Client: My target is an Agrobacterium protein containing a CdiI immunity protein domain: MSNTTIIERIKTTWYDFSVGELALTAFIDNYHRDVDAPEGLPYPLIVEAREIAHELQALVWAIKEDCVVDTLPAFRSLTAWIAKVQALRN

My starting binder is a nanobody of 116 residues: EVQLVESGGGLVQAGGSLRLFCAASGFTVSTYKIAWLRQAPGKRREWVALIISTGRTTYADSVKDRFTISRDNAKNTVSLQMNSLKPEDTAIYFCARLIKGSPVLWGQGTQVTVSS

Computed backbone of the complex, before any changes:
């Protein structure tokens, strides 16, 4: 699967999450699945994506434990990652 | 027996520093996600810092650049170095092991009190 296709799927699920059409846990599952076998991405970006997925999952567990979480650091990491992947397009 | 034990809490003046320790027994800390959380009186527990198995760390913005989570694999401990402490950092601090599909393993907590 090309990195263009992976990028478009991630952007779509990100949009769906941001407008309330997709739950955070579903977004994380989709994100992790999308980056698990990415032939179109350099290995360092695959590693970073998996690390971001683990960060997000830890926040989900904290939310399930009725903890207050700060999601901004993980979302900033994700936004930066998407920008790196988009720079590879064309 | 699987457990986490926090230590290193105490009373410190604002602007001071303190180092907390989280000692694990019955499992190896380097293979799990380990988090620090805190609970101030009358408030819900809040997430503070995370270290994952690769060593990558993440912090809540409220503590970023003041707190540092680190791991000592030889001692099987995770620590939280807290600098530039503020009265709003006063809380019971907990470490936790996070595993997909399992209940969170909590320590008993250690009290940190920051006086003005």
């Amino acid at each position: 699967m090309s990195n263009t296709t992976i990028i478009e799927r991630i952007k779509t699920t990100w949009y769906d999450f941001s407008v309330g059409e997709l739950a955070l846990t579903a977004f994380i599952d989709n994100y992790h699945r999308d980056v698990d076998a990415p032939e179109g991405l350099p290995y360092p970006l695959i590693v970073e994506a998996r690390e971001i997925a683990h960060e997000l999952q830890a926040l989900v567990w904290a939310i399930k434990e009725d903890c207050v979480v700060d999601t901004l650091p993980a979302f900033r990491s994700l936004t930066a990652w998407i920008a790196k992947v988009q720079a590879l397009r064309n | 027996e699987v457990q986490l034990v926090e230590s290193g809490g105490g009373l410190v003046q604002a602007g001071g520093s303190l180092r907390l320790f989280c000692a694990a027994s019955g499992f190896t800390v380097s293979t799990y996600k380990i988090a620090w959380l805190r609970q101030a009186p009358g408030k819900r527990r809040e997430w503070v810092a995370l270290i994952i198995s690769t060593g990558r760390t993440t912090y809540a913005d409220s503590v970023k650049d003041r707190f540092t989570i680190s791991r000592d694999n030889a001692k099987n401990t995770v620590s939280l170095q807290m600098n530039s402490l503020k009265p709003e950092d006063t809380a019971i601090y907990f470490c936790a092991r996070l595993i997909k599909g399992s209940p969170v393993l909590w320590g008993q907590g250690t009290q940190v009190t920051v006086s003005s």

Where do they meet?

Consultant: None of these binders has been made or tested, so all structures and binding effects are predictions. Numbering is sequential along each chain, with no antibody scheme.

The target's helices present acidic Glu51 and Glu55 beside a less polar patch of His54, Ala58 and Trp61, followed by Glu65 and a loop from Asp66 to Asp70. The binder's CDR2 covers the acidic pair, CDR1 and CDR3 reach the patch, and framework Arg45 and Trp47 form backbone hydrogen bonds with Val68 in the target loop. Each variant is built on the best design so far, the reference, and compared with it.

Client: Binder Lys33, in CDR1, lies against target His54 and hydrogen-bonds to it. True or false: K33M would outperform the starting design.

Consultant: True, it is predicted to bind better, and it becomes the reference. Met33 gives up the hydrogen bond but touches target Ala58 and Trp61 as well as His54. A flexible, uncharged side chain probably suits this largely nonpolar patch.

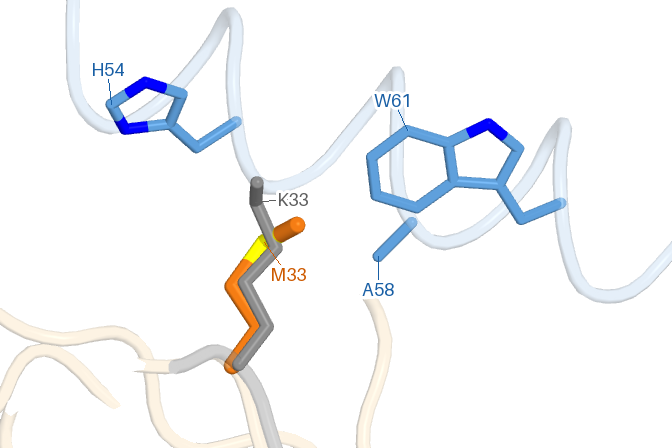
K33M, with the old side chain in gray, the new one in orange, and target His54, Ala58 and Trp61 in blue. In every panel, a dashed line is a polar contact in that particular model; some don't hold up in repeat predictions, and the text doesn't count them.

Client: In CDR2, Thr58 hydrogen-bonds to target Glu55. Does T58S reduce affinity?

Consultant: No, predicted affinity stays about the same, so Thr58 remains. Serine keeps the bond and rests against Glu55, suggesting that the hydroxyl matters more than threonine's methyl group.

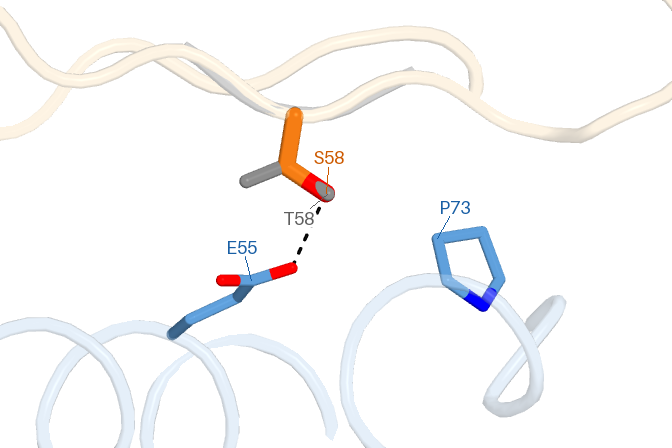
T58S beside target Glu55 and Pro73.

Client: In CDR3, Leu98 contacts target Ala58 and Trp61, while Ile99 only grazes Trp61. Is L98I+I99K worth synthesizing for tighter binding?

Consultant: Probably not; predicted binding looks unchanged, and the reference stands. Ile98 keeps Trp61 but loses Ala58, and Lys99 makes no lasting contact. The interface appears to tolerate this small rearrangement.

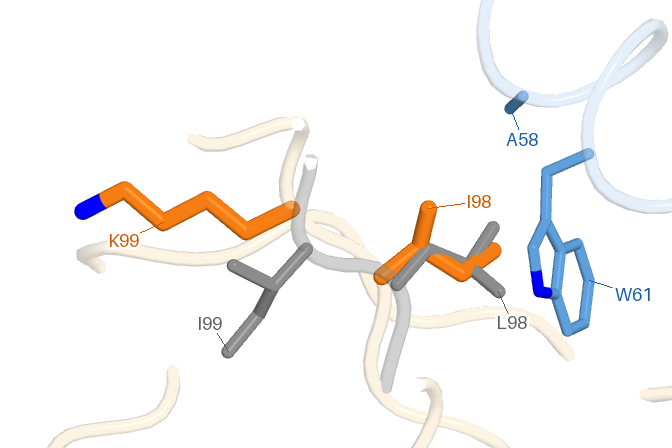
L98I+I99K with target Ala58 and Trp61.

Client: Leu50, in CDR2, sits against target Glu55 and Ala58. If we introduce L50Y, should we expect improvement?

Consultant: No, expect a decline, so Leu50 stays. Tyr50 hydrogen-bonds to Glu55 but leaves Ala58, and the pose shifts. Binder Trp47 trades target Leu59 for Ala58, Trp61 and Ala62, while binder Met33 and Leu37 lose target His54 and Cys67, respectively. The ring may be too bulky to fit without displacing the binder.

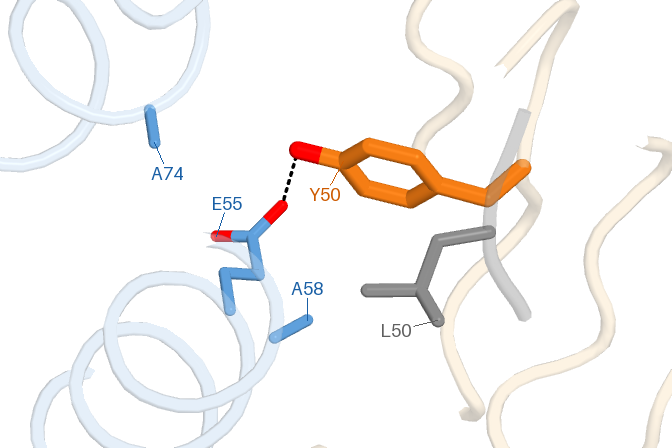
L50Y near target Glu55, Ala58 and Ala74.

Client: Arg56, in CDR2, lies along target Glu51 and Glu55, forms salt bridges with both and hydrogen-bonds to target Ser77. Lys100, in CDR3, touches target Trp61. How would you characterise R56K+K100I?

Consultant: Unfavourable: predicted binding suffers, and neither edit is kept. Ile100 still touches Trp61, but Lys56 loses the Glu51 salt bridge and the Ser77 bond, and binder Met33 loses target Ala58. Arginine's broad guanidinium group can engage more partners than lysine's single amine, which may explain the decline, though the other edit could contribute.

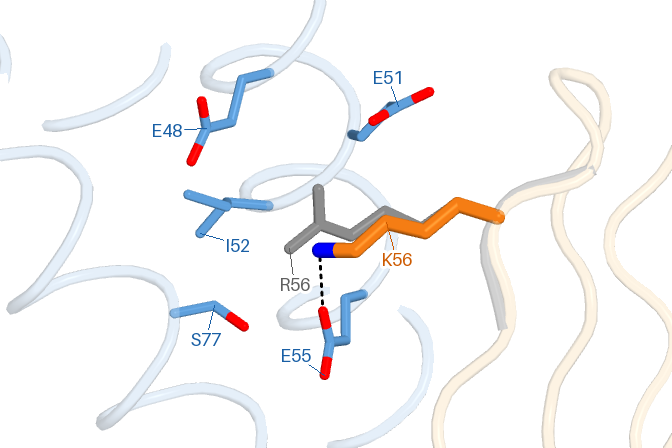
R56K among target Glu48, Glu51, Glu55 and Ser77.

Client: Thr31, in CDR1, has no stable target contact, and binder Ile99 just brushes target Trp61. What verdict would you give T31Q+I99V?

Consultant: Neutral; computed binding is flat, and the reference holds. Neither new side chain settles against the target, so both probably lie outside the working interface.

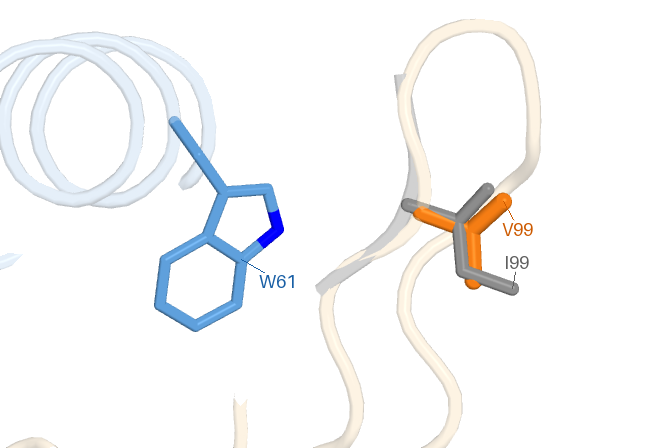
I99V beside target Trp61.

Client: Binder Arg56 links target Glu51, Glu55 and Ser77, and Val104, in CDR3, rests on target Glu65. True or false: R56K+V104S would outperform the reference.

Consultant: False, it is predicted to underperform and is dropped. Ser104 touches target Trp61 and hydrogen-bonds to Glu65, and binder Ala60 reaches target Asp70. However, Lys56 merely leans on Glu51 with no salt bridge, and binder Ile52 loses target His54. A second decline involving Lys56 points toward the lost arginine network, without isolating it.

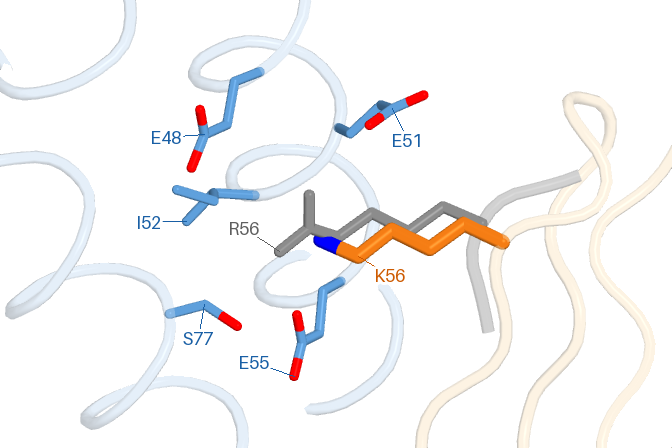
R56K with target Glu51, Glu55 and Ser77 nearby.

Client: Given binder Ile99's faint contact with target Trp61, does I99V alone reduce affinity?

Consultant: No, it leaves predicted affinity as it is, and the reference is unchanged. Valine also just skims Trp61, so isoleucine's extra carbon seems to add little.

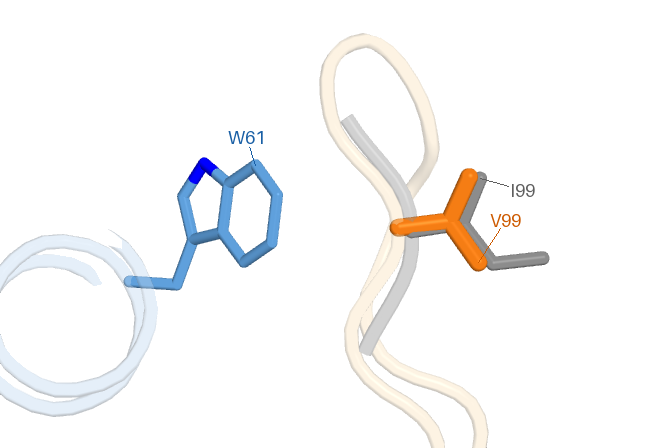
I99V next to target Trp61.

Client: Binder Ile99 grazes target Trp61, and binder Val104 meets target Glu65. Is I99T+V104D worth synthesizing?

Consultant: No, it is predicted to bind far worse and is set aside. No reliable pose emerges, so there are no new contacts to read. Repulsion between Asp104 and Glu65 is a plausible cause, especially as position 99 has tolerated other edits.

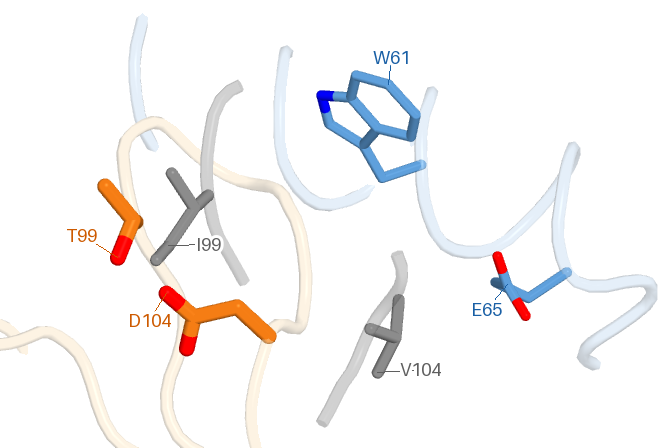
I99T+V104D with target Trp61 and Glu65.

Client: In CDR2, Ile52 covers target Glu51 and His54, while Arg56 holds target Glu51, Glu55 and Ser77. Should we expect I52S+R56K to improve the binder?

Consultant: No, expect a large decline; the reference stays. The binder cannot be placed with confidence. Shrinking a hydrophobic side chain while replacing the arginine may remove too much of CDR2's support at once.

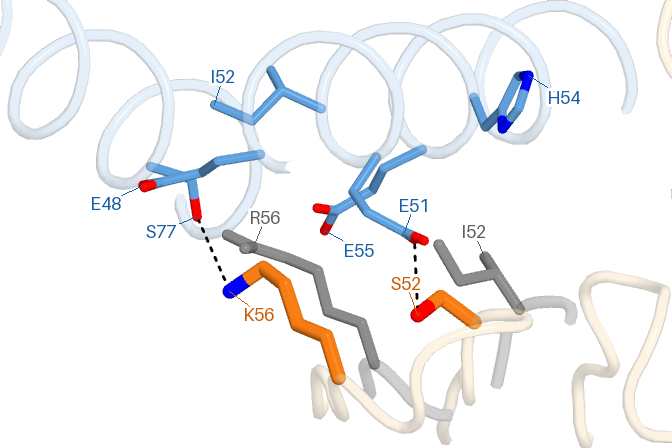
I52S+R56K facing target Glu51, His54, Glu55 and Ser77.

Client: Again, binder Ile52 contacts target Glu51 and His54, and binder Ile99 hardly reaches target Trp61. Characterise the effect of I52L+I99A.

Consultant: Favourable: predicted binding improves, and both edits join K33M in the reference. Leu52 keeps the same partners, and Ala99 has no persistent contact. Binder Arg56 stops lying against target Glu55, and binder Thr58 loses its hydrogen bond to that residue. These contacts do not explain the gain, and neither edit can take the credit alone.

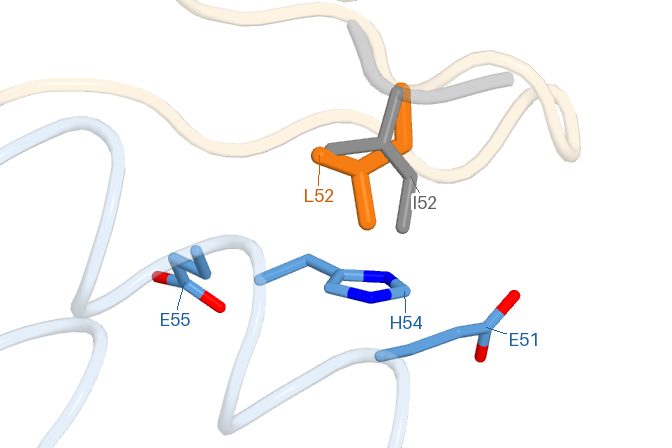
I52L beside target Glu51, His54 and Glu55.

Client: In this reference, binder Lys100 has no settled contact, and binder Val104 touches target Trp61 and Glu65. What is your verdict on K100E+V104I?

Consultant: Favourable; computed binding goes up, and this becomes the reference. Glu100 lies against Trp61, and Ile104 keeps both of valine's partners. Binder Trp47 gains target Ala58 and Ala62 while leaving Asp70, and binder Thr58 regains its bond to target Glu55. Binder Leu52 loses target His54, and binder Arg56 loses its Glu55 salt bridge. Fuller packing around Trp61 may outweigh those losses, though each edit's share is unknown.

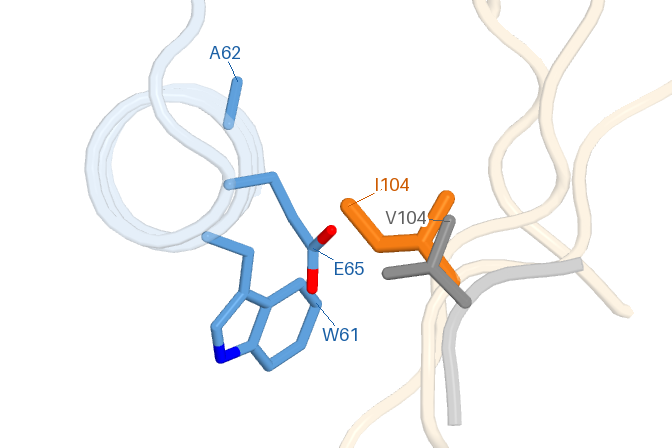
V104I with target Trp61, Ala62 and Glu65.

Client: Neither Thr31 in CDR1 nor Ser53 in CDR2 steadily touches the target. True or false: T31K+S53P would outperform the reference.

Consultant: False, the two are predicted to tie, so neither edit is adopted. Lys31 and Pro53 also stay clear of the target, which probably explains the tie, although binder Leu50 loses target Ala58.

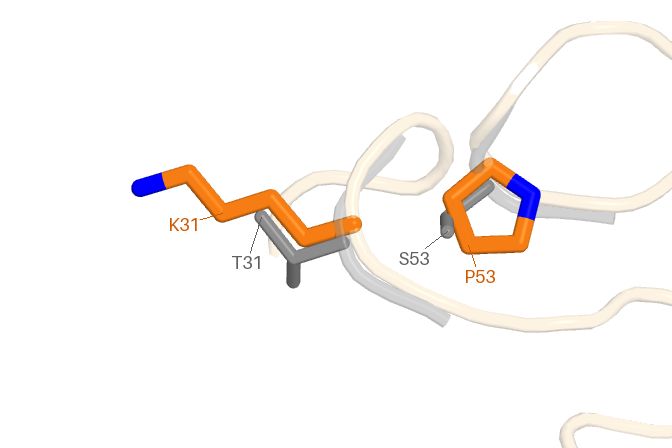
T31K+S53P, with no target residue close enough to draw.

Client: Binder Leu52 touches target Glu51, and binder Thr58 rests on target Glu55 and hydrogen-bonds to it. Does L52I+T58R reduce affinity?

Consultant: Yes, predicted affinity falls sharply, and the reference stands. There is no trustworthy pose to inspect. Since earlier references accommodate isoleucine at 52, Arg58 is the likelier culprit: despite its complementary charge, it may be too long for a place that accepts threonine or serine.

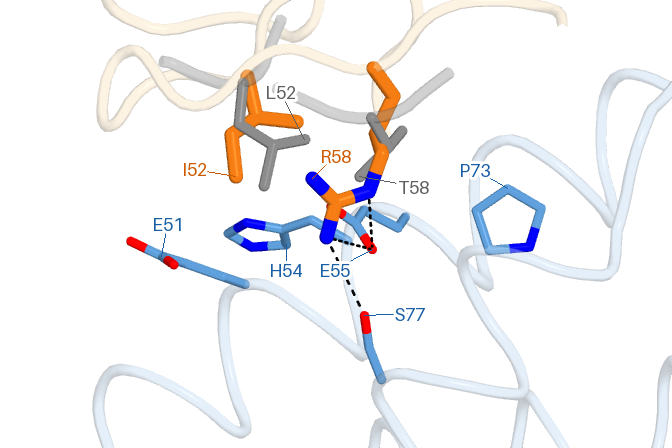
L52I+T58R near target Glu51, His54, Glu55, Pro73 and Ser77.

Client: Binder Met33 spans target His54, Ala58 and Trp61, and binder Ala99 now brushes that tryptophan. Is M33H+A99D worth making for tighter binding?

Consultant: No, it is expected to bind worse and is not kept. His33 only grazes His54 and Trp61, and Asp99 remains marginal. Binder Leu52 recovers His54 and binder Arg56 its salt bridge to target Glu55, apparently without compensating. A rigid, polar ring probably fills the patch less well than methionine, though the added charge at 99 may also matter.

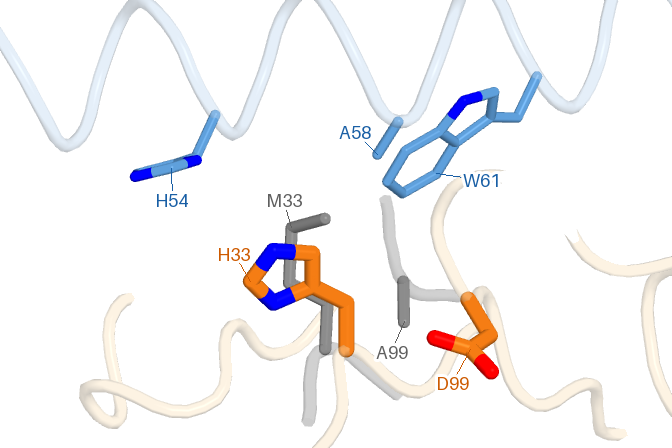
M33H+A99D with target His54, Ala58 and Trp61.

Client: Binder Arg56 forms a salt bridge with target Glu51 and a hydrogen bond with Ser77, while binder Leu98 covers target Ala58 and Trp61. If we introduce R56N+L98Q, should the binder improve?

Consultant: No, expect a steep decline, so both residues stay. The pose is too uncertain to assign contacts. Asparagine lacks arginine's reach and charge, and glutamine brings a polar amide to a nonpolar patch, so two anchors may weaken together.

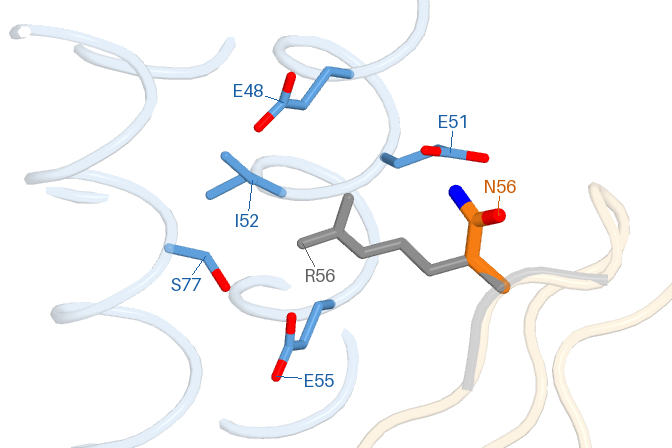
R56N, laid onto the reference's pose, near target Glu48, Glu51, Glu55 and Ser77.

Client: Thr54, in CDR2, touches and hydrogen-bonds to target Glu51, and binder Ile104 contacts target Trp61 and Glu65. How would you characterise T54V+I104V?

Consultant: Unfavourable: modelled binding suffers, and the reference holds. Val54 still touches Glu51 but has no hydroxyl to bond with, and Val104 loses Trp61. Binder Trp47 slips from target Ala58 and Ala62 back to Asp70, and binder Thr58 loses its bond to target Glu55, although binder Leu52 regains target His54 and binder Arg56 its Glu55 salt bridge. The missing hydroxyl, the shorter side chain at 104 or both could be responsible.

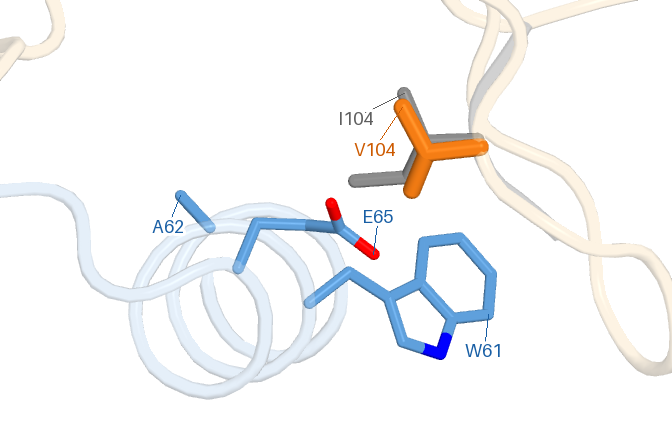
I104V beside target Trp61, Ala62 and Glu65.

Client: Binder Leu52 leans on target Glu51, and binder Leu98 on target Ala58 and Trp61. What verdict would you give L52Y+L98V?

Consultant: Unfavourable; predicted binding drops a long way, and the variant is discarded. Tyr52 leaves Glu51 to touch and hydrogen-bond to target Glu55, which loses its bond from binder Thr58. Val98 keeps only Trp61, while binder Met33 loses Trp61 and binder Leu50 loses Ala58. A larger residue at 52 and a smaller one at 98 may together loosen the hydrophobic centre.

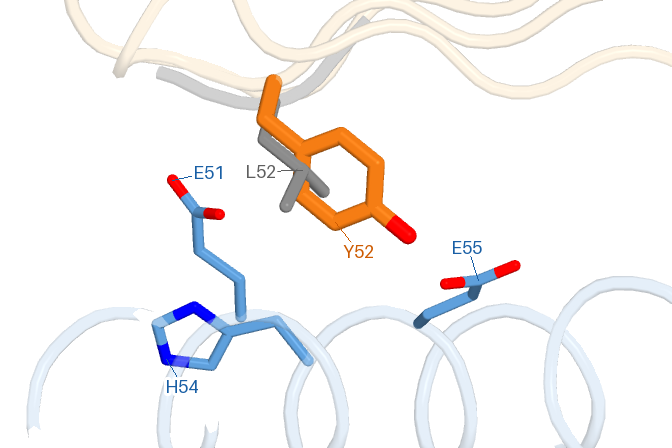
L52Y with target Glu51, His54 and Glu55.

Client: Which design comes out best overall?

Consultant: The one carrying K33M+I52L+I99A+K100E+V104I. It is predicted to bind far better than the start, and its interface is modelled with confidence.

Its sequence is: EVQLVESGGGLVQAGGSLRLFCAASGFTVSTYMIAWLRQAPGKRREWVALILSTGRTTYADSVKDRFTISRDNAKNTVSLQMNSLKPEDTAIYFCARLAEGSPILWGQGTQVTVSS

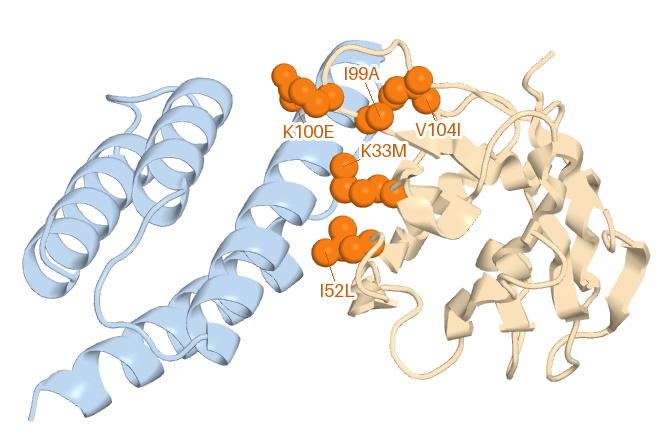
The whole final complex, with the target in pale blue, the binder in pale orange and the side chains that differ from the start as orange spheres.

Client: What does this target want from a binder?

Consultant: The predictions favor nonpolar, nonaromatic side chains over target His54, Ala58 and Trp61: binder Met33, the one gain traced to a single edit, supported by Leu50, Leu98 and Ile104. Binder Glu100 also touches that tryptophan, though its own contribution is unresolved.

Around target Glu51, Glu55 and Ser77, they favor a CDR2 with leucine at 52, arginine at 56 and small hydroxyl side chains at 54 and 58, although much of that evidence comes from paired edits. The framework, unedited here, holds the target loop through Leu37, Arg44, Arg45, Trp47 and Trp106. Binder positions 31, 53 and 99 seem more forgiving.

The predictions argue against tyrosine at binder position 50 and, less directly, against histidine at 33, serine or tyrosine at 52, replacing Arg56, arginine at 58, glutamine or valine at 98, and aspartate at 104. An extra hydrogen bond is not expected to help if it disrupts the packing and salt bridges around it.